The binder covers a surface of loops, short stretches of strand and a few helical residues on the YbaK/prolyl-tRNA synthetase associated region from an unclassified Ruminococcus. All structures and binding effects described here are model predictions, not experimental findings.

The target sequence is: MAELYRLLKMLGISYEETEHEAVYTIEQAQRIKRMTDGTGCKNLFLTDRKGGYILAVLQEDKRADLKALASLYGVKKLSFASDEQLSEVLGLTRGSVTPMGLINDKDHAVKLAIDGELRGRKLLFHPNVNTRTISITADDLIKYIEYFGNEYKYF

The starting design, a 94-residue minibinder, is: GKSKSIEGLLFVKRDEKGRVTLVLDGESKTFKSARELLNKLISFFEKYDRPYAKELKEFLGKDEEDIFMELRLFFFNLASNEKFRKLIKKFINQ

Modelled complex:
Amino acid sequence: MAELYRLLKMLGISYEETEHEAVYTIEQAQRIKRMTDGTGCKNLFLTDRKGGYILAVLQEDKRADLKALASLYGVKKLSFASDEQLSEVLGLTRGSVTPMGLINDKDHAVKLAIDGELRGRKLLFHPNVNTRTISITADDLIKYIEYFGNEYKYF
Amino acid sequence: GKSKSIEGLLFVKRDEKGRVTLVLDGESKTFKSARELLNKLISFFEKYDRPYAKELKEFLGKDEEDIFMELRLFFFNLASNEKFRKLIKKFINQ
């Protein structure tokens, strides 16, 4: 947790934090989003079942197309990664998937698929605290990914 | 508690016996299988939103594993839609 904020500062990534009520319902999540300046994202952690992983970051209203995501990286088929895989690879739990978890990807082997609609926008992420939301620009998300050396593509 | 995104507030999960639980905002309903959930969703949406029923019918020819994966994706894709969530809440509570 503190390691994340220290890294963001070291990389010169400006972030804004919003403190808010604890989130237990989608209505609460959407209220917070309306109060916060930024684009809501949703994140999908996928596996090719051969030791490969893709983390997709999408605008929250967009439909994910697993066949298109598989094709983007030349893999045959994608499925949802298990809760165990999410924990082991990204140090995250179900319902808390975020590209901020790349700090825990030891091999820097997770491949990123970034929704092209996010370009030029401020993006909203949770820093693993139920009462906080942070925003960073899409360009700064790319800086974060590039620091670790993970492969990424827009789609 | 940890931070929860929308995909952690509307989802399906499966146990080792193949039972599937649909969860929305902490409320849940459990079904004997992904196929049972699929059939009940189709019947419900035939009544309340035929385009969703049509979409779900495309999953009927698949096996349990693929139906479960399609349902996970279906809820992931639609969780931000308020009208959809209101219908799912109605479905769970019937």

At the outset, the binder's N-terminal loop runs past the target's Tyr24 to Ile26 and Gly95, while its third helix lies across target residues including Leu44, Arg63, Leu66 and Phe80. Each round edits the best design so far, called the template, and is judged against it. Edits always come in groups, so explanations for individual residues are inferences.

The first round changes Glu7 to Asn, Leu9 to Arg and Leu78 to Lys, a combination expected to hurt binding greatly. The variant cannot be placed reliably on the target, so only the old contacts offer clues. Loop residue Leu9 rests against the target's Tyr24, Thr25 and Ile26, and Leu78, in the third helix, against its Arg63. Both edits put positive charge where there was hydrocarbon, the latter beside a target arginine. Glu7 only grazes the target in this design.

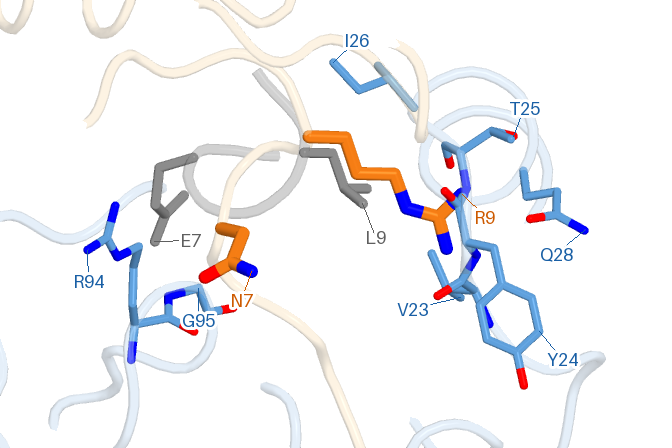
Leu9 to Arg and Glu7 to Asn, overlaid on the template's pose near target Tyr24, Ile26 and Gly95, with old side chains gray, new ones orange and target residues blue. Each close-up shows one of several predicted models, with close polar atoms joined by dashes; the description keeps to bonds found in a majority of the models.

Round two takes Asp25 to Tyr, Glu55 to Tyr and Asn77 to Val, and is computed to be strongly unfavorable. Again the model finds no trustworthy placement. In the template, loop residue Asp25 hydrogen-bonds to the backbone of target Ile26, Glu55 in the second helix forms a salt bridge with target Arg63, and Asn77 in the third hydrogen-bonds to the backbone of target Ala64. Tyrosine lacks the charge for that bridge, and valine's side chain cannot hydrogen-bond.

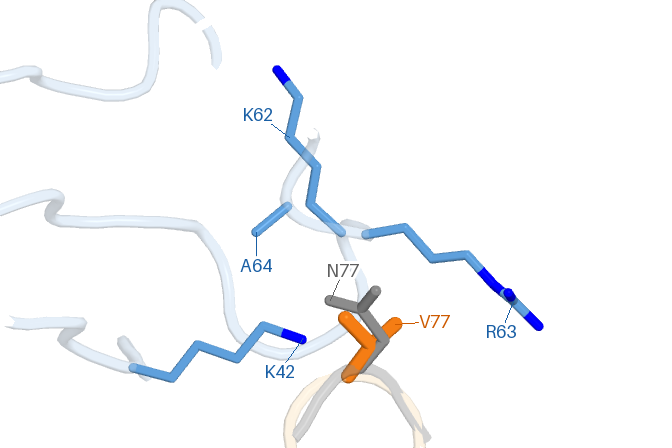
Asn77 to Val, overlaid on the template's pose beside target Arg63 and Ala64.

In round three, Arg72 to Gln and Asn81 to Asp are together expected to help. Position 72, in the third helix, leans on target Phe80 before and after, while loop position 81 has no lasting contact in either form. Binder Phe76 also reaches Phe80, though its backbone bond to target Lys42 goes, as do binder Ser80's contacts with target Glu60. The contacts do not clearly explain the gain, although a more negative binder may suit the basic residues on this surface. Both edits enter the template.

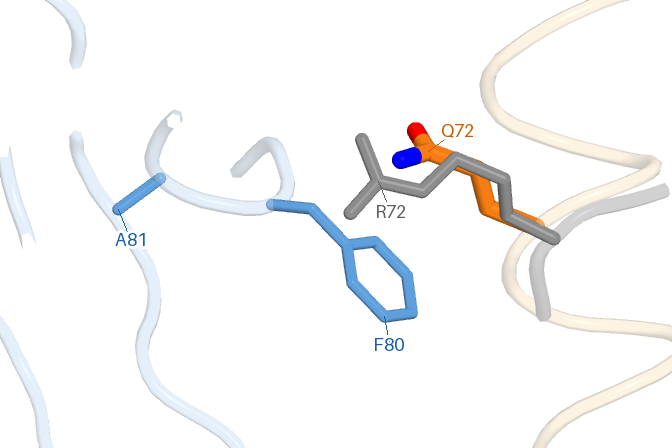
Arg72 to Gln beside target Phe80 and Ala81.

Round four introduces Gly8 to Tyr, Asp25 to Tyr and Met69 to Phe, which are expected to hurt badly. Tyr8 finds no stable partner where glycine brushed target Arg94 and Gly95. Tyr25 touches target Thr25, Ile26 and Ala29 but gives up the aspartate's hydrogen bond, and Phe69, in the third helix, settles against target Leu66 and Phe80. The binder shifts, and its Ser5 loses a backbone bond to target Gly95. Added aromatic contact apparently does not repay the disturbance.

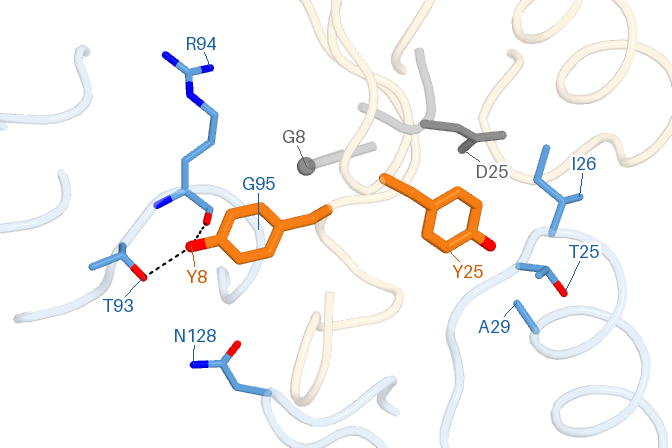
Asp25 to Tyr and Gly8 to Tyr with target Thr25, Ile26, Ala29, Arg94 and Gly95.

A strongly unfavorable result is computed for round five, Asn77 to Ala with Ser80 to Lys. Ala77 still touches target Arg63 but cannot keep the bond to Ala64. In the following loop, Lys80 forms a salt bridge with target Glu60, while the serine's backbone bond to target Gln30 disappears. The binder moves, pulling its Leu9 away from target Thr25 and Ile26, so the new charge pair comes with losses elsewhere.

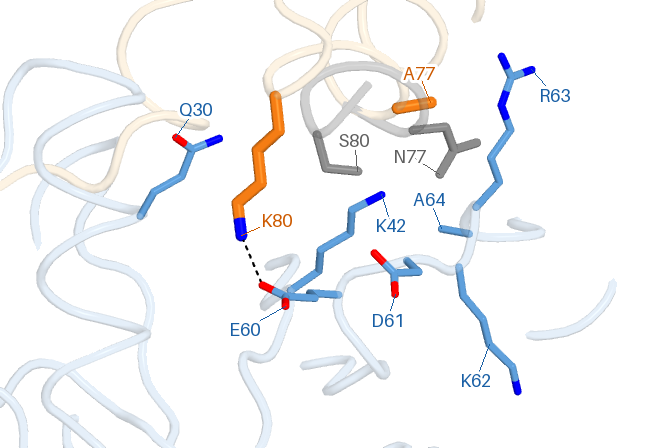
Asn77 to Ala and Ser80 to Lys among target Gln30, Glu60, Arg63 and Ala64.

Round six, with Lys4 to Ile, Ile6 to Val and Glu55 to Pro, is expected to hurt. Ile4 meets target Phe125 and His126 in place of a backbone bond to Val23. The shorter Val6 no longer holds against target Ile26, and Pro55 abandons the Arg63 salt bridge. Proline may also strain the second helix.

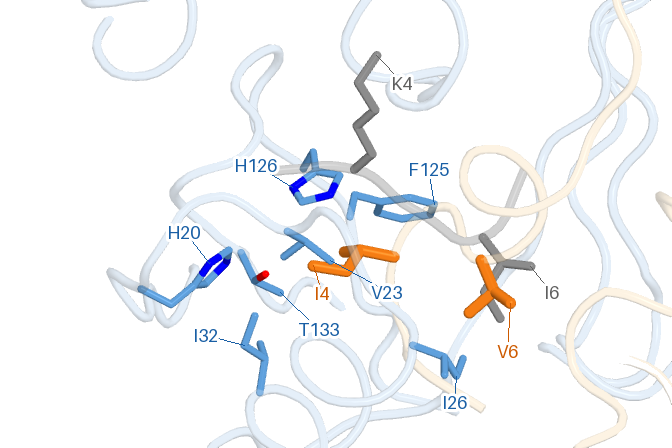
Lys4 to Ile and Ile6 to Val near target Val23, Ile26, Phe125 and His126, with the template overlaid on the variant's pose.

Round seven edits the third helix with Leu73 to Phe, Phe76 to Leu and Asn77 to Trp, and the computed effect is very unfavorable. Phe73 keeps target Leu66 and Phe80 and exchanges Ala64 for Leu46. Leu76 gains a backbone bond to target Lys42 but loses the ring's reach to Asn43 and Ala64. Trp77 spreads over target Leu44, Arg63, Ala64 and Leu66 without the asparagine's hydrogen bond. This patch seems to need a particular fit more than extra bulk.

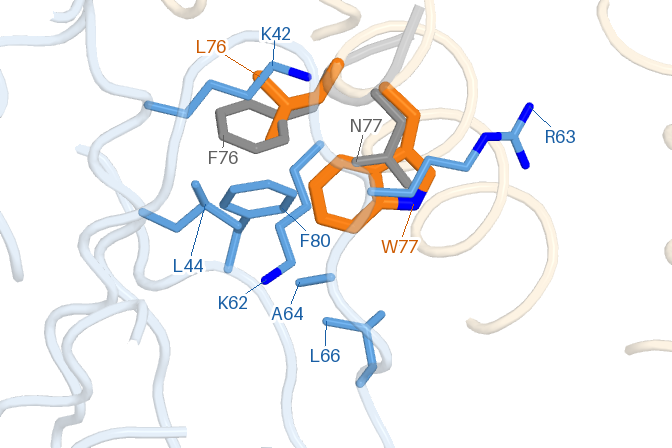
Asn77 to Trp and Phe76 to Leu against target Lys42, Leu44, Arg63, Ala64 and Leu66.

Lys4 to Pro, Ile6 to Val and Glu7 to Asn make up round eight, which is computed to be unfavorable. Proline, which has no backbone NH, loses the bond to target Val23, whereas Val6 keeps its contact with Ile26 this time. In the current template, Glu7 hydrogen-bonds to the backbone of target Gly95, Ser96 and Val97, but Asn7 merely skims Lys42. A carboxylate is well suited to a run of backbone NH groups, and the shorter, neutral amide is probably a poor substitute.

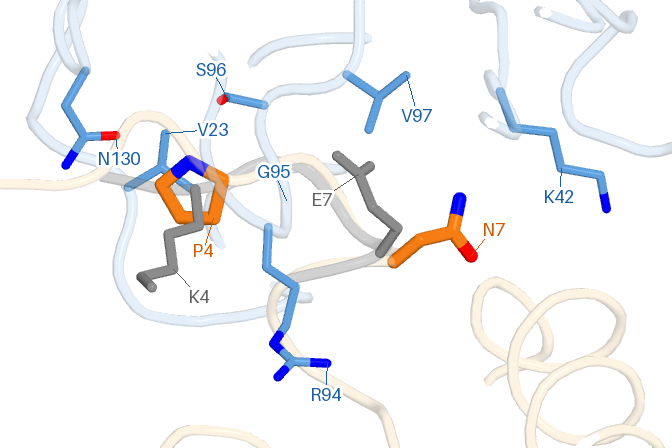
Lys4 to Pro and Glu7 to Asn near target Val23, Lys42 and Gly95 to Val97.

Round nine combines Lys2 to Thr, Glu7 to Trp and Glu55 to Gln, and is expected to hurt severely. Position 2 is marginal with either residue. Trp7 lies against target Phe80 and Arg94 instead of bonding to the Gly95 loop, and neutral Gln55 lets go of target Arg63. Losing these acidic anchors is the likeliest cause.

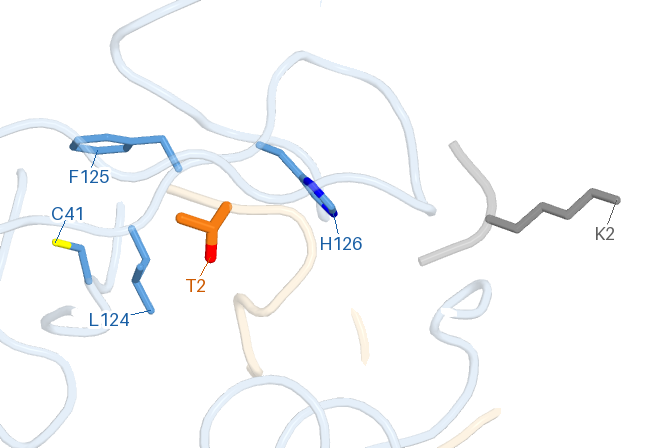
Lys2 to Thr near target Phe125 and His126, with the template overlaid on the variant's pose.

For round ten, Ser3 to Phe and Asp66 to Glu, the prediction is essentially neutral, and the template stays. Phe3 trades a hydrogen bond to the backbone of target Asn130 for one from its own backbone to Ser96, and lies against His126, Asn128 and Asn130. At the start of the third helix, Glu66 preserves the aspartate's salt bridge with target Lys77, suggesting that either acid can serve there.

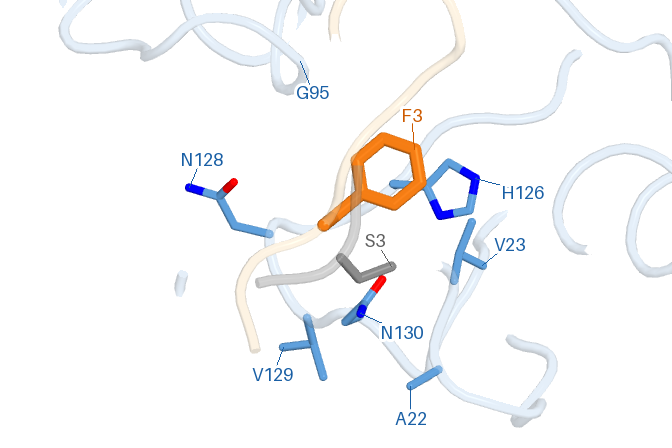
Ser3 to Phe beside target His126, Asn128 and Asn130.

Round eleven changes Glu7 to Lys and Glu55 to Asp, which is computed to be highly unfavorable. With its charge reversed, residue 7 leaves the target's Gly95 loop and bonds to the backbone of Cys41. The binder shifts, and its Ser5 also releases Gly95. Asp55 keeps its charge yet makes no lasting contact with target Arg63, so reach appears to matter there too.

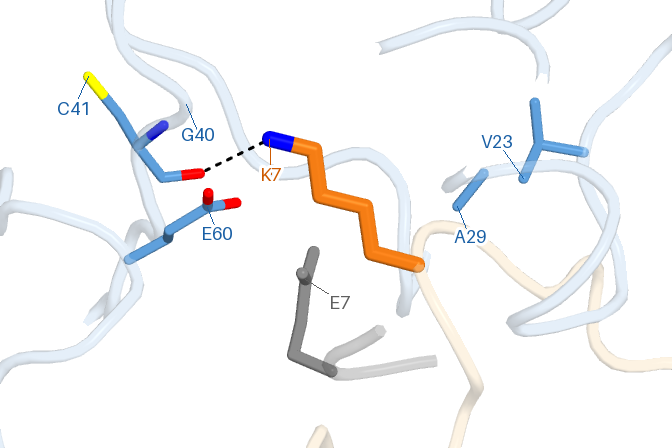
Glu7 to Lys near target Gly40 and Cys41, with the template overlaid on the variant's pose.

In round twelve, Glu7 to Asp, Met69 to Asp and Asp81 to Asn leave predicted binding about level, and none is kept. The shorter Asp7 retains only the bond to target Gly95. Where methionine hardly met the target, Asp69 forms salt bridges with Arg49 and Lys77 and a hydrogen bond to Ser79. Position 81 stays out of contact. A gain at 69 may be cancelling a loss at 7.

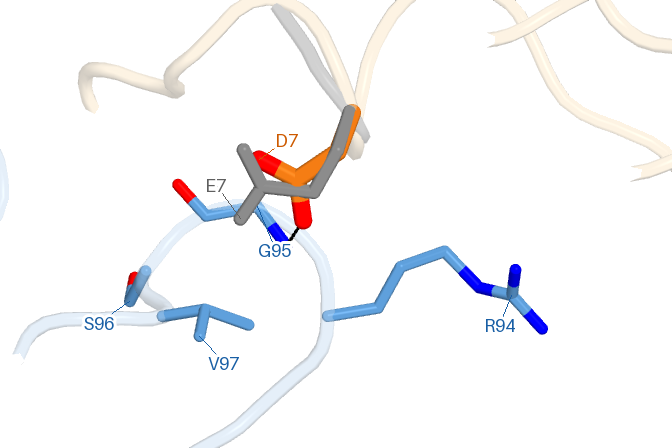
Glu7 to Asp beside target Gly95, Ser96 and Val97.

Round thirteen brings Leu24 to Phe, Glu65 to Leu and Met69 to Glu, and is computed to be favorable. On the binder's second strand, Phe24 rests against target Ile26, which leucine only grazed, and binder Leu10 joins it. Leu65 gives up a salt bridge with target Arg49, but Glu69 engages Arg49, Lys77 and Ser79, much as Asp69 did, now with Glu7 intact. Better charge pairing and fuller cover of Ile26 could both contribute. All three edits are carried forward.

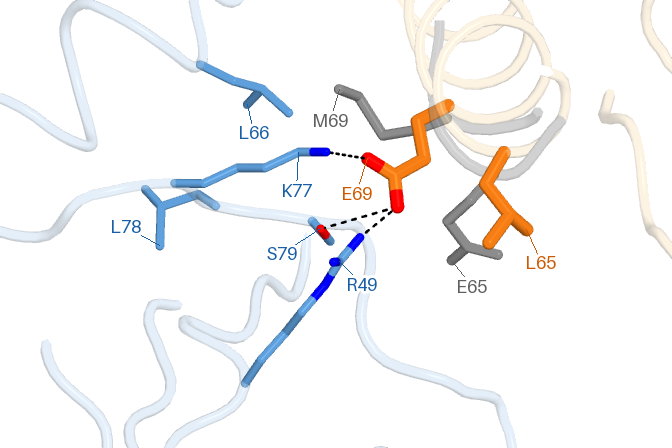
Met69 to Glu and Glu65 to Leu with target Arg49, Lys77 and Ser79.

Gly8 to Ala, Gln72 to Val and Arg85 to Gln, in round fourteen, are expected to hurt considerably. The edited positions keep their target partners: Ala8 brushes Arg94 and Gly95, Val72 touches Phe80, and Gln85, in the fourth helix, still meets Ile26 and bonds to Gln30. These contacts do not explain the drop. However, binder Ile6 loses target Ile26 and Glu7 loses target Val97, so the loop may depend on glycine's backbone freedom.

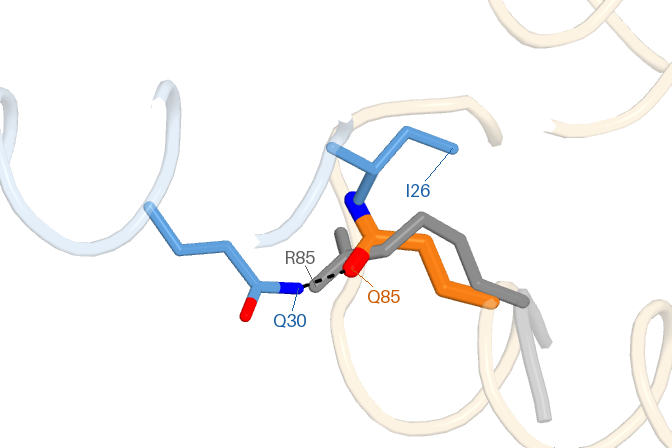
Arg85 to Gln beside target Ile26 and Gln30.

Round fifteen changes Lys2 to Arg, Glu69 to Trp and Gln72 to Tyr, with a strongly unfavorable computed result. Arg2 gains a hydrogen bond to target Asn128, and Tyr72 adds target Arg94 to its Phe80 contact. Trp69, though, exchanges the salt bridges and the Ser79 bond for contact with Phe80, and binder Glu7 slips from target Val97. The rings seem not to compensate for the lost polar pairing.

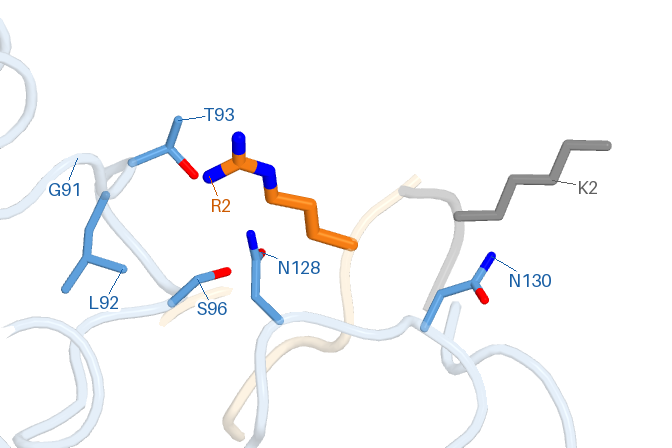
Lys2 to Arg near target Asn128 and Asn130, with the template overlaid on the variant's pose.

In round sixteen, Glu69 to Val, Leu73 to Ile and Asn77 to Thr are expected to hurt greatly. Val69 touches target Ser79 but cannot pair with Arg49 or Lys77. Ile73 keeps target Leu66 and loses Phe80, while Thr77 bonds through its backbone to target Lys42 and drops the Ala64 bond. Binder Glu7 again loses target Val97. All three new residues are β-branched, which may also weaken the third helix.

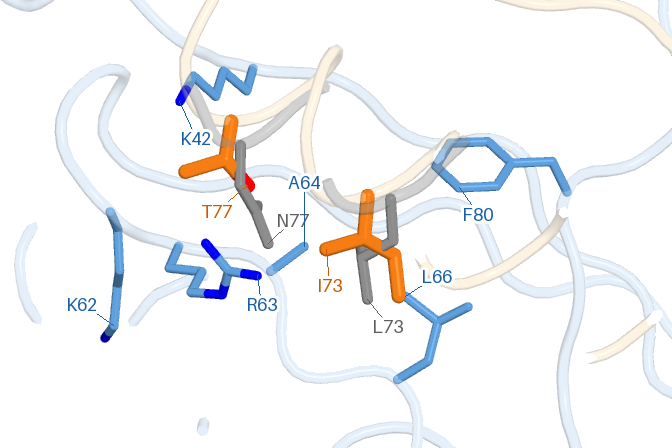
Asn77 to Thr and Leu73 to Ile among target Lys42, Ala64, Leu66 and Phe80.

The best design is therefore the template from round thirteen, which carries Leu24 to Phe, Glu65 to Leu, Met69 to Glu, Arg72 to Gln and Asn81 to Asp. It is predicted to bind far better than the start, with a confidently modelled interface.

Its sequence is: GKSKSIEGLLFVKRDEKGRVTLVFDGESKTFKSARELLNKLISFFEKYDRPYAKELKEFLGKDELDIFEELQLFFFNLASDEKFRKLIKKFINQ

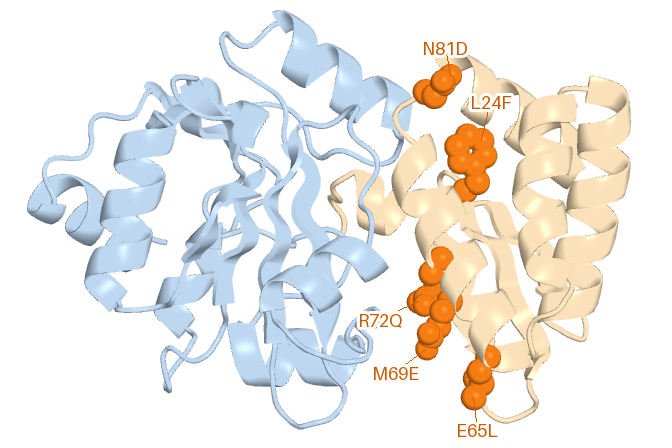
The final complex, with the target pale blue, the binder pale orange and side chains that differ from the start as orange spheres.

For this target, the predictions favor well-placed acids around a closely fitted hydrophobic center. The binder's Glu7 addresses the backbone of target Gly95 to Val97, Glu55 pairs with target Arg63, and acids at 66 and 69 meet target Lys77, with 69 also reaching Arg49 and Ser79. Glutamate's length appears useful at 7 and 55, whereas either acid makes the bridges at 66 and 69. Binder Leu73 and Phe76 cover the target patch formed by Leu44, Ala64, Leu66 and Phe80, while Ile6, Leu9, Leu10 and Phe24 gather around target Ile26. Binder Ser5, Asp25, Asn77 and Ser80 supply hydrogen bonds, and every variant replacing Asn77 is computed to be much worse. With the caveat that no edit is tested alone, the predictions argue against removing or reversing the anchoring charges, adding a side chain at Gly8, and trading specific hydrogen bonds or salt bridges for aromatic bulk.